# Nanobody variants against co-chaperone protein p23

Target, co-chaperone protein p23 from the PACMAD clade: MIYAGWLCSPHPSTRWTQHSGFVFIVIEAPAAKDIKCILSPDGHFKFCAMGDDDLSYELDLELFDAINLEESKLTVGPRHITYLIKMADPKWWKRLLKEEGKPPAFLKIDSVSLS

Starting nanobody (both chains are numbered sequentially): QVQLQESGGGLVQAGGSLRLSCAASGRTDSIYYMAWFRQTPGKEREFVAAISLSDGFTLYADSVKGRLTISRGNAKNTVSLQMNVLKPDDTAVYYCAAIDLDGGRLYTYWGQGTQVTVSS

Folding the sequences together gives this model.
Amino acid sequence: MIYAGWLCSPHPSTRWTQHSGFVFIVIEAPAAKDIKCILSPDGHFKFCAMGDDDLSYELDLELFDAINLEESKLTVGPRHITYLIKMADPKWWKRLLKEEGKPPAFLKIDSVSLS
Amino acid sequence: QVQLQESGGGLVQAGGSLRLSCAASGRTDSIYYMAWFRQTPGKEREFVAAISLSDGFTLYADSVKGRLTISRGNAKNTVSLQMNVLKPDDTAVYYCAAIDLDGGRLYTYWGQGTQVTVSS
Repeated sequence: MIYAGWLCSPHPSTRWTQHSGFVFIVIEAPAAKDIKCILSPDGHFKFCAMGDDDLSYELDLELFDAINLEESKLTVGPRHITYLIKMADPKWWKRLLKEEGKPPAFLKIDSVSLS
Repeated sequence: QVQLQESGGGLVQAGGSLRLSCAASGRTDSIYYMAWFRQTPGKEREFVAAISLSDGFTLYADSVKGRLTISRGNAKNTVSLQMNVLKPDDTAVYYCAAIDLDGGRLYTYWGQGTQVTVSS
């Protein structure tokens, strides 16, 4: 590739899990600054941040279904940004994204563990 | 490596109150949220309430708002669920859960459950 933008890694590693009624999203963005995160009631999720060493992080996702924005919570940590998202209609989501098919490589579902 | 122990379940008449408690032990320093779920036979577990251990943010299922209140307990990594104006529909096994973020991975740990029975 001769264009520098195509050699960049524009999507942070992102993990998710769900339980009845909510989705928990974890974005790996160490030392993220200038964080902009927009979640719309219809499930459009947009994330931008600056990292170390001129890295930038971007996500632009259409979530499976509508969410309750006012009862959802974004938390910024030193290594991770997390979003606890309340579903507008509590049900099991068969995938995180509205679009069918194989999810993007940066997006992984976490397994549930019991001890 | 997280163990959860629920307590406080029992039999109560409709309109009554119960207070459930859950204590987390083991490797608890990365627990983000603790939560309550409930389950009736033949159905999937239903979310009830969650609370952030760091800042106290709470989230409730619509079906329990105004009647059930989750709070952080007196002891570290302990949560409680105050249940008021109980209805027969609240009859279920109540499970405590801990949502742990360790190394960028999300883990959910479950307690054994405590039975709540609301008689009419």

All structures and binding outcomes are predictions from computed models of the interface, not measurements.

## L59D and R105E

Binder Leu59 in CDR2 packs against target Phe22, Glu71, Leu84 and Lys86. Binder Arg105 in CDR3 lies against target Arg15 and pairs with Asp110. The variant's predicted interaction is far weaker than that of the parent sequence, with no reliable pose. Either carboxylate may be poorly suited to a site near an acidic target residue.

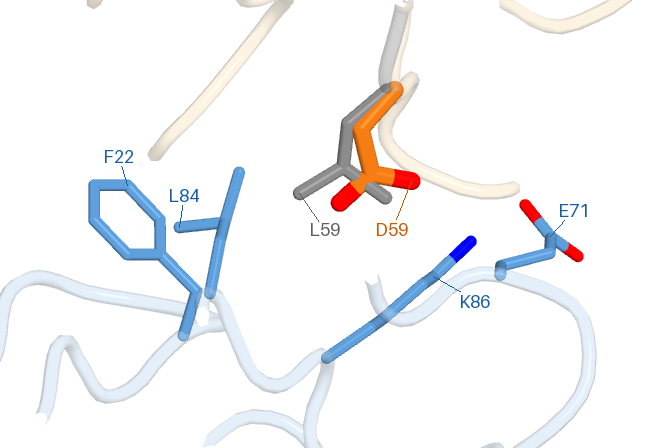
L59D overlaid on the parent pose near Phe22, Glu71, Leu84 and Lys86, with the old side chain gray, the new one orange and target residues blue. These views use one predicted model apiece and draw its polar contacts as dashes; the text follows the consensus of the predictions, so the two can differ.

## G104S and L106N

In CDR3, the Gly104 backbone hydrogen-bonds to target His80. Binder Leu106 contacts target Trp16, Thr17, Phe24 and Val26 and makes a backbone hydrogen bond to Asp110. With both mutations, the binder ends up binding far worse in the model and cannot be placed with confidence. Lost hydrophobic packing or reduced loop flexibility could be responsible.

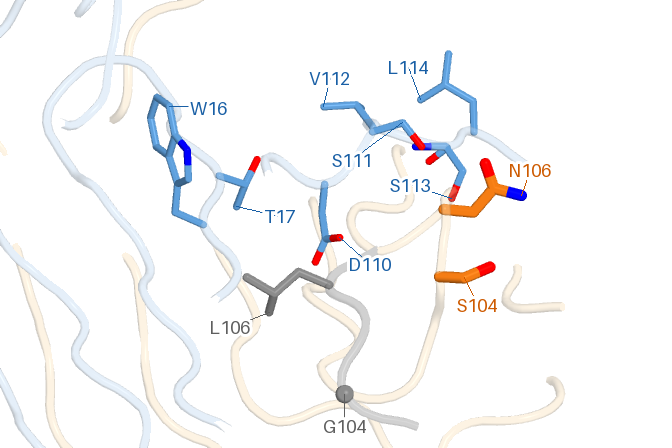
G104S and L106N overlaid on the parent pose near Trp16, Thr17 and Asp110.

## Y32H and Y33I

Both CDR1 tyrosines rest on target Phe24, with Tyr32 also reaching Thr82 and Tyr33 reaching Leu84. The pair of mutations seems to hurt predicted binding severely. No dependable pose emerges, and their effects cannot be separated here.

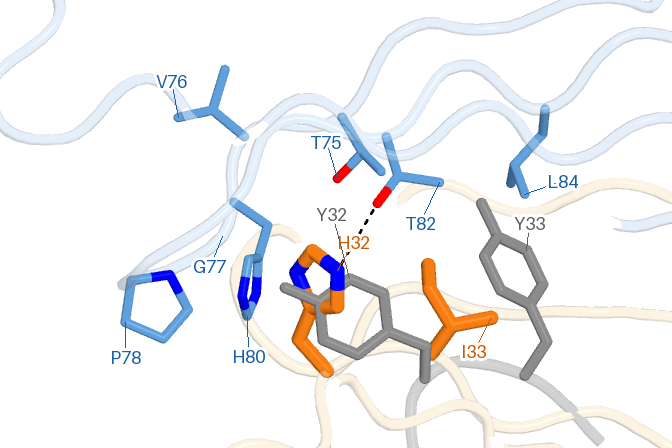
Y32H and Y33I near Thr75, His80, Thr82 and Leu84.

## D55N

Asp55 in CDR2 forms a salt bridge with target Lys73. The variant's modelled interaction gains strength over the parent sequence, and D55N is carried forward. The neutral amide only grazes target Lys73 and Thr75, so the contacts do not explain the gain. The salt bridge may have done little to repay the cost of desolvating its charges.

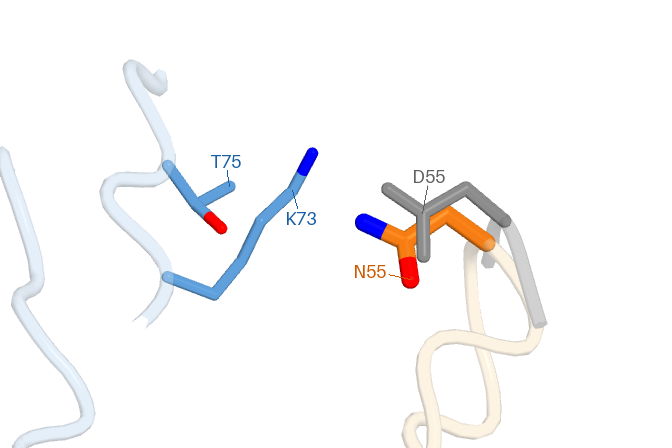
D55N beside Lys73 and Thr75.

## Y32E and Y33I

Binder Tyr32 now touches target Phe24, Thr75 and Thr82, hydrogen-bonding to the last, while Tyr33 packs on Phe24 and Leu84. With these mutations, the binder is predicted to bind better, and both are kept.

Each new side chain retains only the Phe24 contact. Binder Asn55 gains a hydrogen bond to target Thr75, and Phe57 reaches target Glu71 and Ser72, while binder Phe47 and Arg105 lose packing on Ser20 and Arg15, respectively. Smaller CDR1 residues may let CDR2 settle closer. Since Y33I also accompanied Y32H, the different outcome points to position 32 or the Asn55 background.

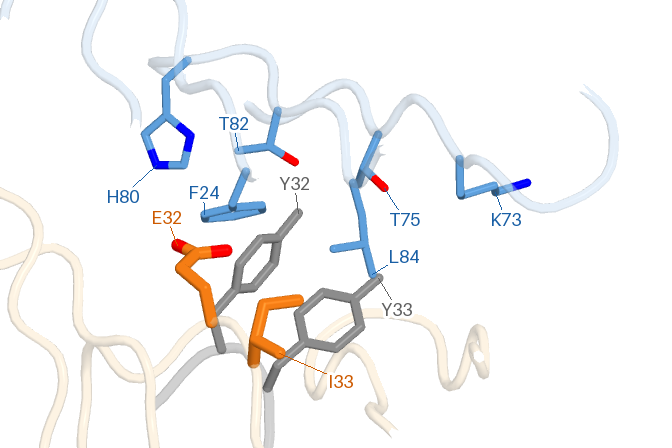
Y32E and Y33I near Phe24, Thr75, Thr82 and Leu84.

## R105H and L106W

Binder Arg105 sits near the like-charged target Arg15, and Leu106 nestles among target Arg15, Trp16, Thr17, Phe24, Val26 and Asp110. These mutations appear very damaging to predicted binding, leaving the pose uncertain. Tryptophan may be too bulky for the leucine site, although His105 could contribute.

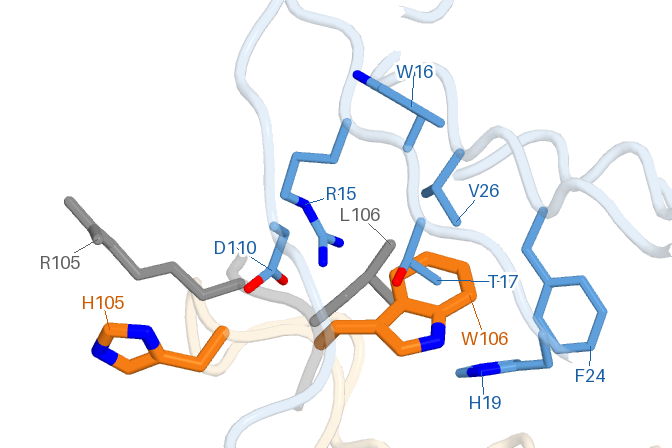
R105H and L106W near Arg15, Trp16, Phe24 and Asp110.

## I33Y and L106K

Binder Ile33 touches target Phe24, and Leu106 occupies the patch around Phe24 and Val26. The computed interaction loses much of its strength against the parent sequence, and no credible pose is found. Tyr33 was accommodated earlier, so a charge in the largely nonpolar leucine site is the likelier cause.

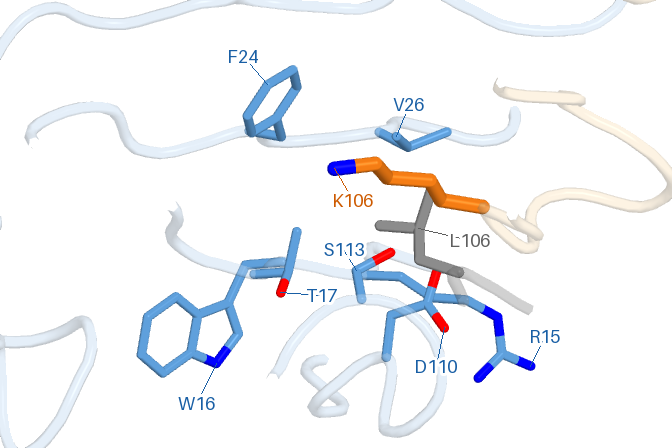
L106K among Arg15, Trp16, Phe24, Val26 and Asp110.

## N55S

Binder Asn55 hydrogen-bonds to target Thr75. With serine, the binder is expected to bind about as well as before, and Asn55 stays. Ser55 only brushes Thr75, while binder Ile33 and Trp110 pick up packing on target Leu84 and His19, respectively. The hydrogen bond appears dispensable or readily compensated.

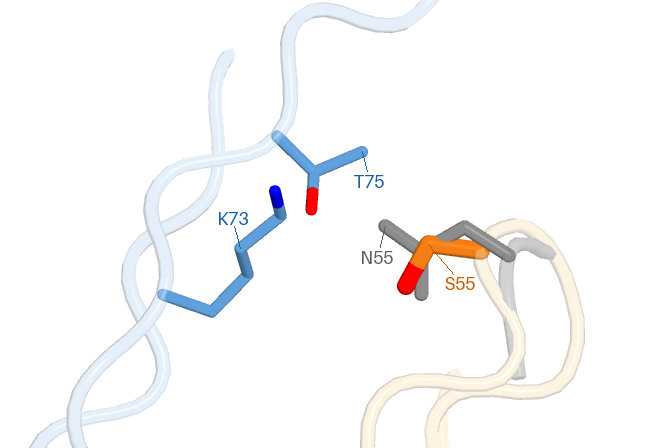
N55S beside Lys73 and Thr75.

## I33V and L106Q

Binder Ile33 and Leu106 both contact target Phe24, the leucine also covering Trp16 and Val26. The combination seems to reduce predicted binding sharply and yields no trustworthy pose. Valine removes just one carbon, making the polar amide at 106 the more probable cause, though neither mutation is isolated.

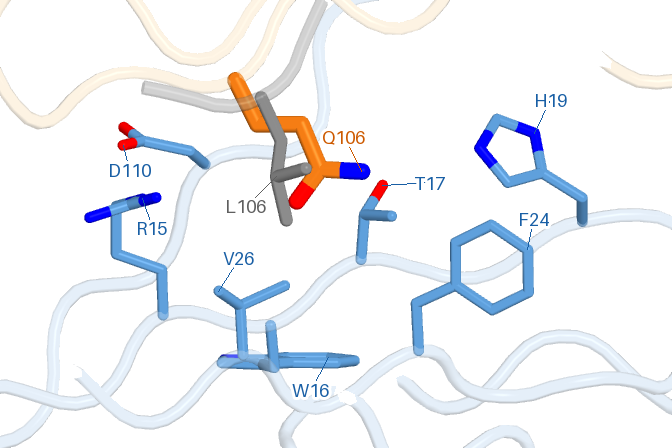
L106Q near Trp16, Thr17, Phe24 and Val26.

## N55Y and L106E

Binder Asn55 bonds to target Thr75, and Leu106 packs in a site bordered by target Asp110. The modelled interaction is much weaker than that of the parent sequence, with no settled pose. Glutamate would bring a negative charge near Asp110 and a hydrophobic surface, and the large Tyr55 may add crowding.

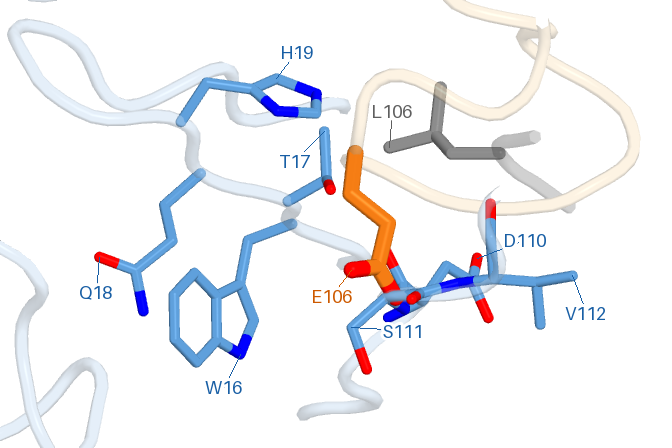
L106E overlaid on the parent pose near Trp16, Thr17 and Asp110.

## I33M and T108L

Binder Ile33 rests on target Phe24. Thr108 in CDR3 packs against and hydrogen-bonds to target His19, and its backbone pairs with those of Val112 and Leu114. The binder ends up with far poorer predicted binding and no reliable placement. Leucine lacks the hydroxyl and the strand-favoring β-branch of threonine, which may matter, but Met33 cannot be excluded.

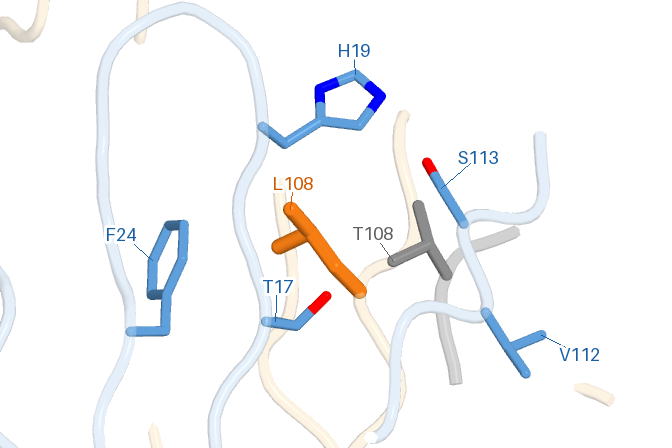
T108L near His19, Val112 and Ser113.

## L59A

Binder Leu59 spans target Phe22, Glu71, Leu84 and Lys86. This mutation alone appears to hurt computed binding severely, and the pose becomes uncertain. Alanine adds neither charge nor bulk, suggesting that the leucine's hydrophobic packing is itself needed.

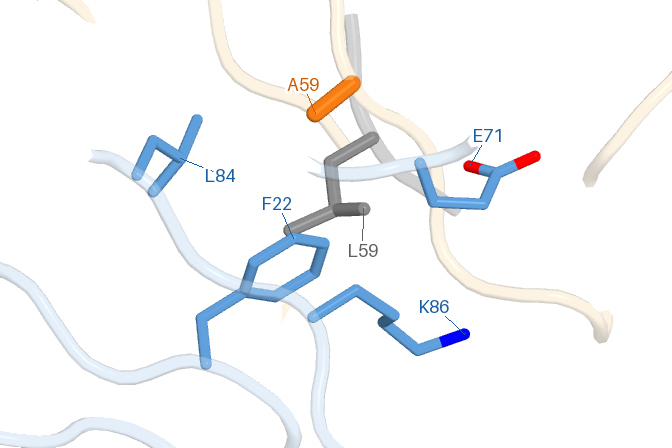
L59A facing Phe22, Glu71, Leu84 and Lys86.

## L59E and I99L

Binder Leu59 covers target Phe22 and Leu84, while Ile99 in CDR3 packs on target His19, Phe22 and Phe24. The predicted interaction falls far below that of the parent sequence, without a dependable pose. Losing Leu59 could suffice, as with alanine, so tolerance for Leu99 remains unknown.

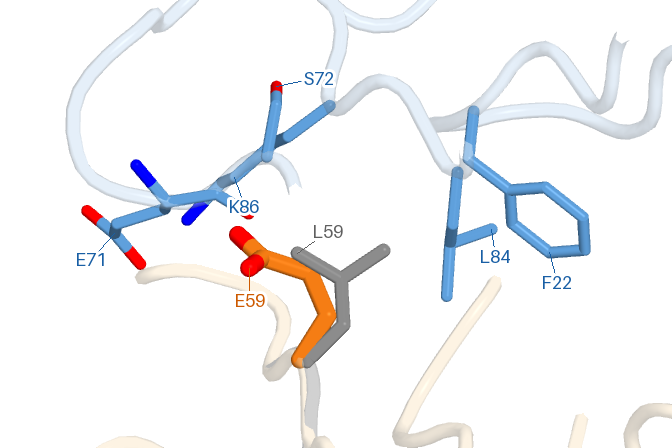
L59E overlaid on the parent pose near Phe22, Glu71, Leu84 and Lys86.

## Y109K

Tyr109 in CDR3 packs against target Leu114. With lysine, the binder is predicted to bind far worse. Lys109 still touches Leu114, but binder Trp110 loses its backbone hydrogen bond to that residue while gaining contact with His19. Binder Leu101 also loses target Val26. A flexible, charged side chain may support the CDR3 conformation less well than a ring.

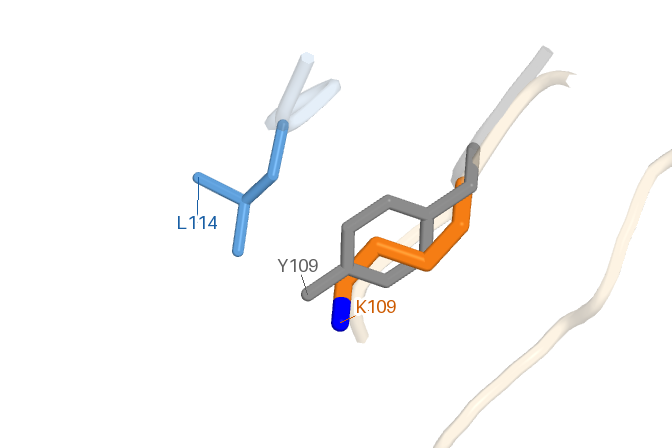
Y109K beside Leu114.

## S52L and L101Y

Ser52 in CDR2 has no steady contact with the target, and Leu101 in CDR3 packs on target Val26 and His80. Together the mutations seem to help predicted binding, and both enter the parent sequence.

Leu52 packs on target Lys73 and Leu84. Tyr101 keeps the leucine's contacts and extends to target Glu28, forming a hydrogen bond. Binder Arg105 and Trp110 also gain packing on target Arg15 and His19, respectively. Added nonpolar coverage and the new polar bond are both plausible contributors.

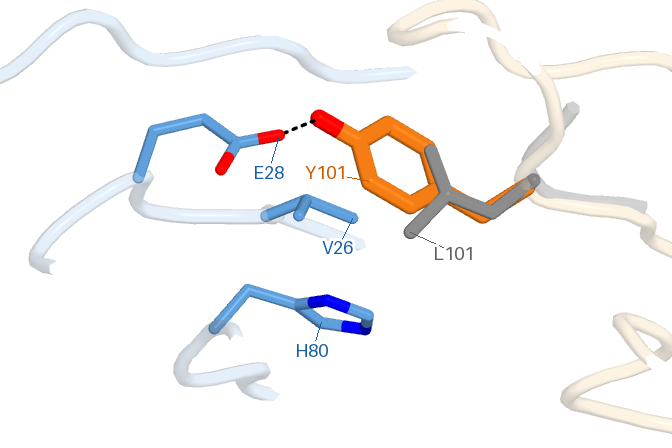
L101Y beside Val26, Glu28 and His80.

## Y109H

Binder Tyr109 lies against target Leu114. With histidine, the modelled interaction keeps roughly the strength of the parent sequence, and tyrosine is retained. His109 preserves the contact, and binder Glu44 gains a hydrogen bond to target Trp92. The contrast with lysine suggests a preference for a flat ring.

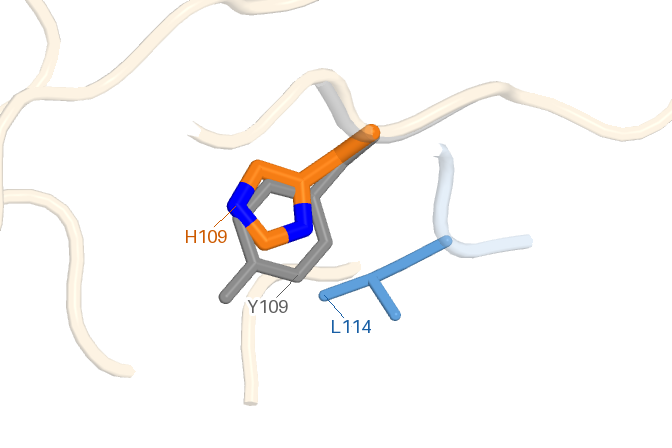
Y109H beside Leu114.

## Combined Y32E, Y33I, S52L, D55N and L101Y

The best design carries these five mutations. Its interface is modelled with confidence, and it is predicted to bind far better than the starting nanobody.

Final sequence: QVQLQESGGGLVQAGGSLRLSCAASGRTDSIEIMAWFRQTPGKEREFVAAILLSNGFTLYADSVKGRLTISRGNAKNTVSLQMNVLKPDDTAVYYCAAIDYDGGRLYTYWGQGTQVTVSS

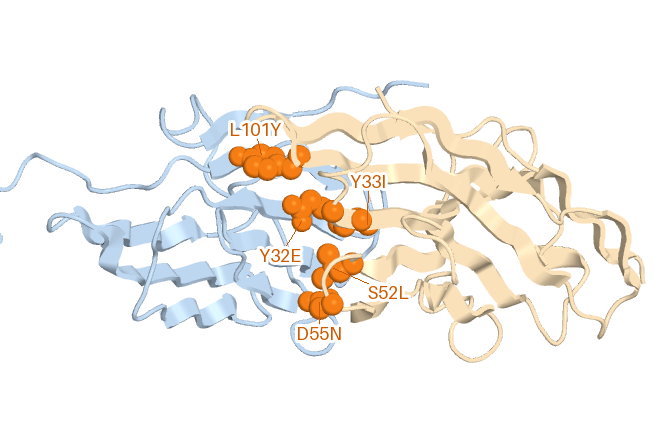
The final complex, with the target pale blue, the binder pale orange and the mutated side chains as orange spheres.

## What the predictions favor

The predictions favor hydrophobic coverage of target Phe22, Phe24, Val26 and Leu84. Binder Leu59 has the clearest support, since alanine alone sharply weakens predicted binding. Leu106 also appears central: every polar, charged or bulkier replacement fares far worse, although each comes with a second mutation. Binder Phe37, Phe47 and Ile99 add packing around target Phe22.

Around this core, the models favor Glu32 with Ile33, Leu52 with Tyr101, and a small, neutral polar residue at 55. Binder Thr108 and Trp110 pair with the target's C-terminal backbone, and position 109 suits a ring against target Leu114. Framework Asp62 and Lys65 form salt bridges with target Lys86 and Glu71, respectively, though their importance is untested.

The changes to avoid are shortening or charging Leu59, replacing Leu106, placing lysine at 109 and, less certainly, replacing Thr108 with leucine.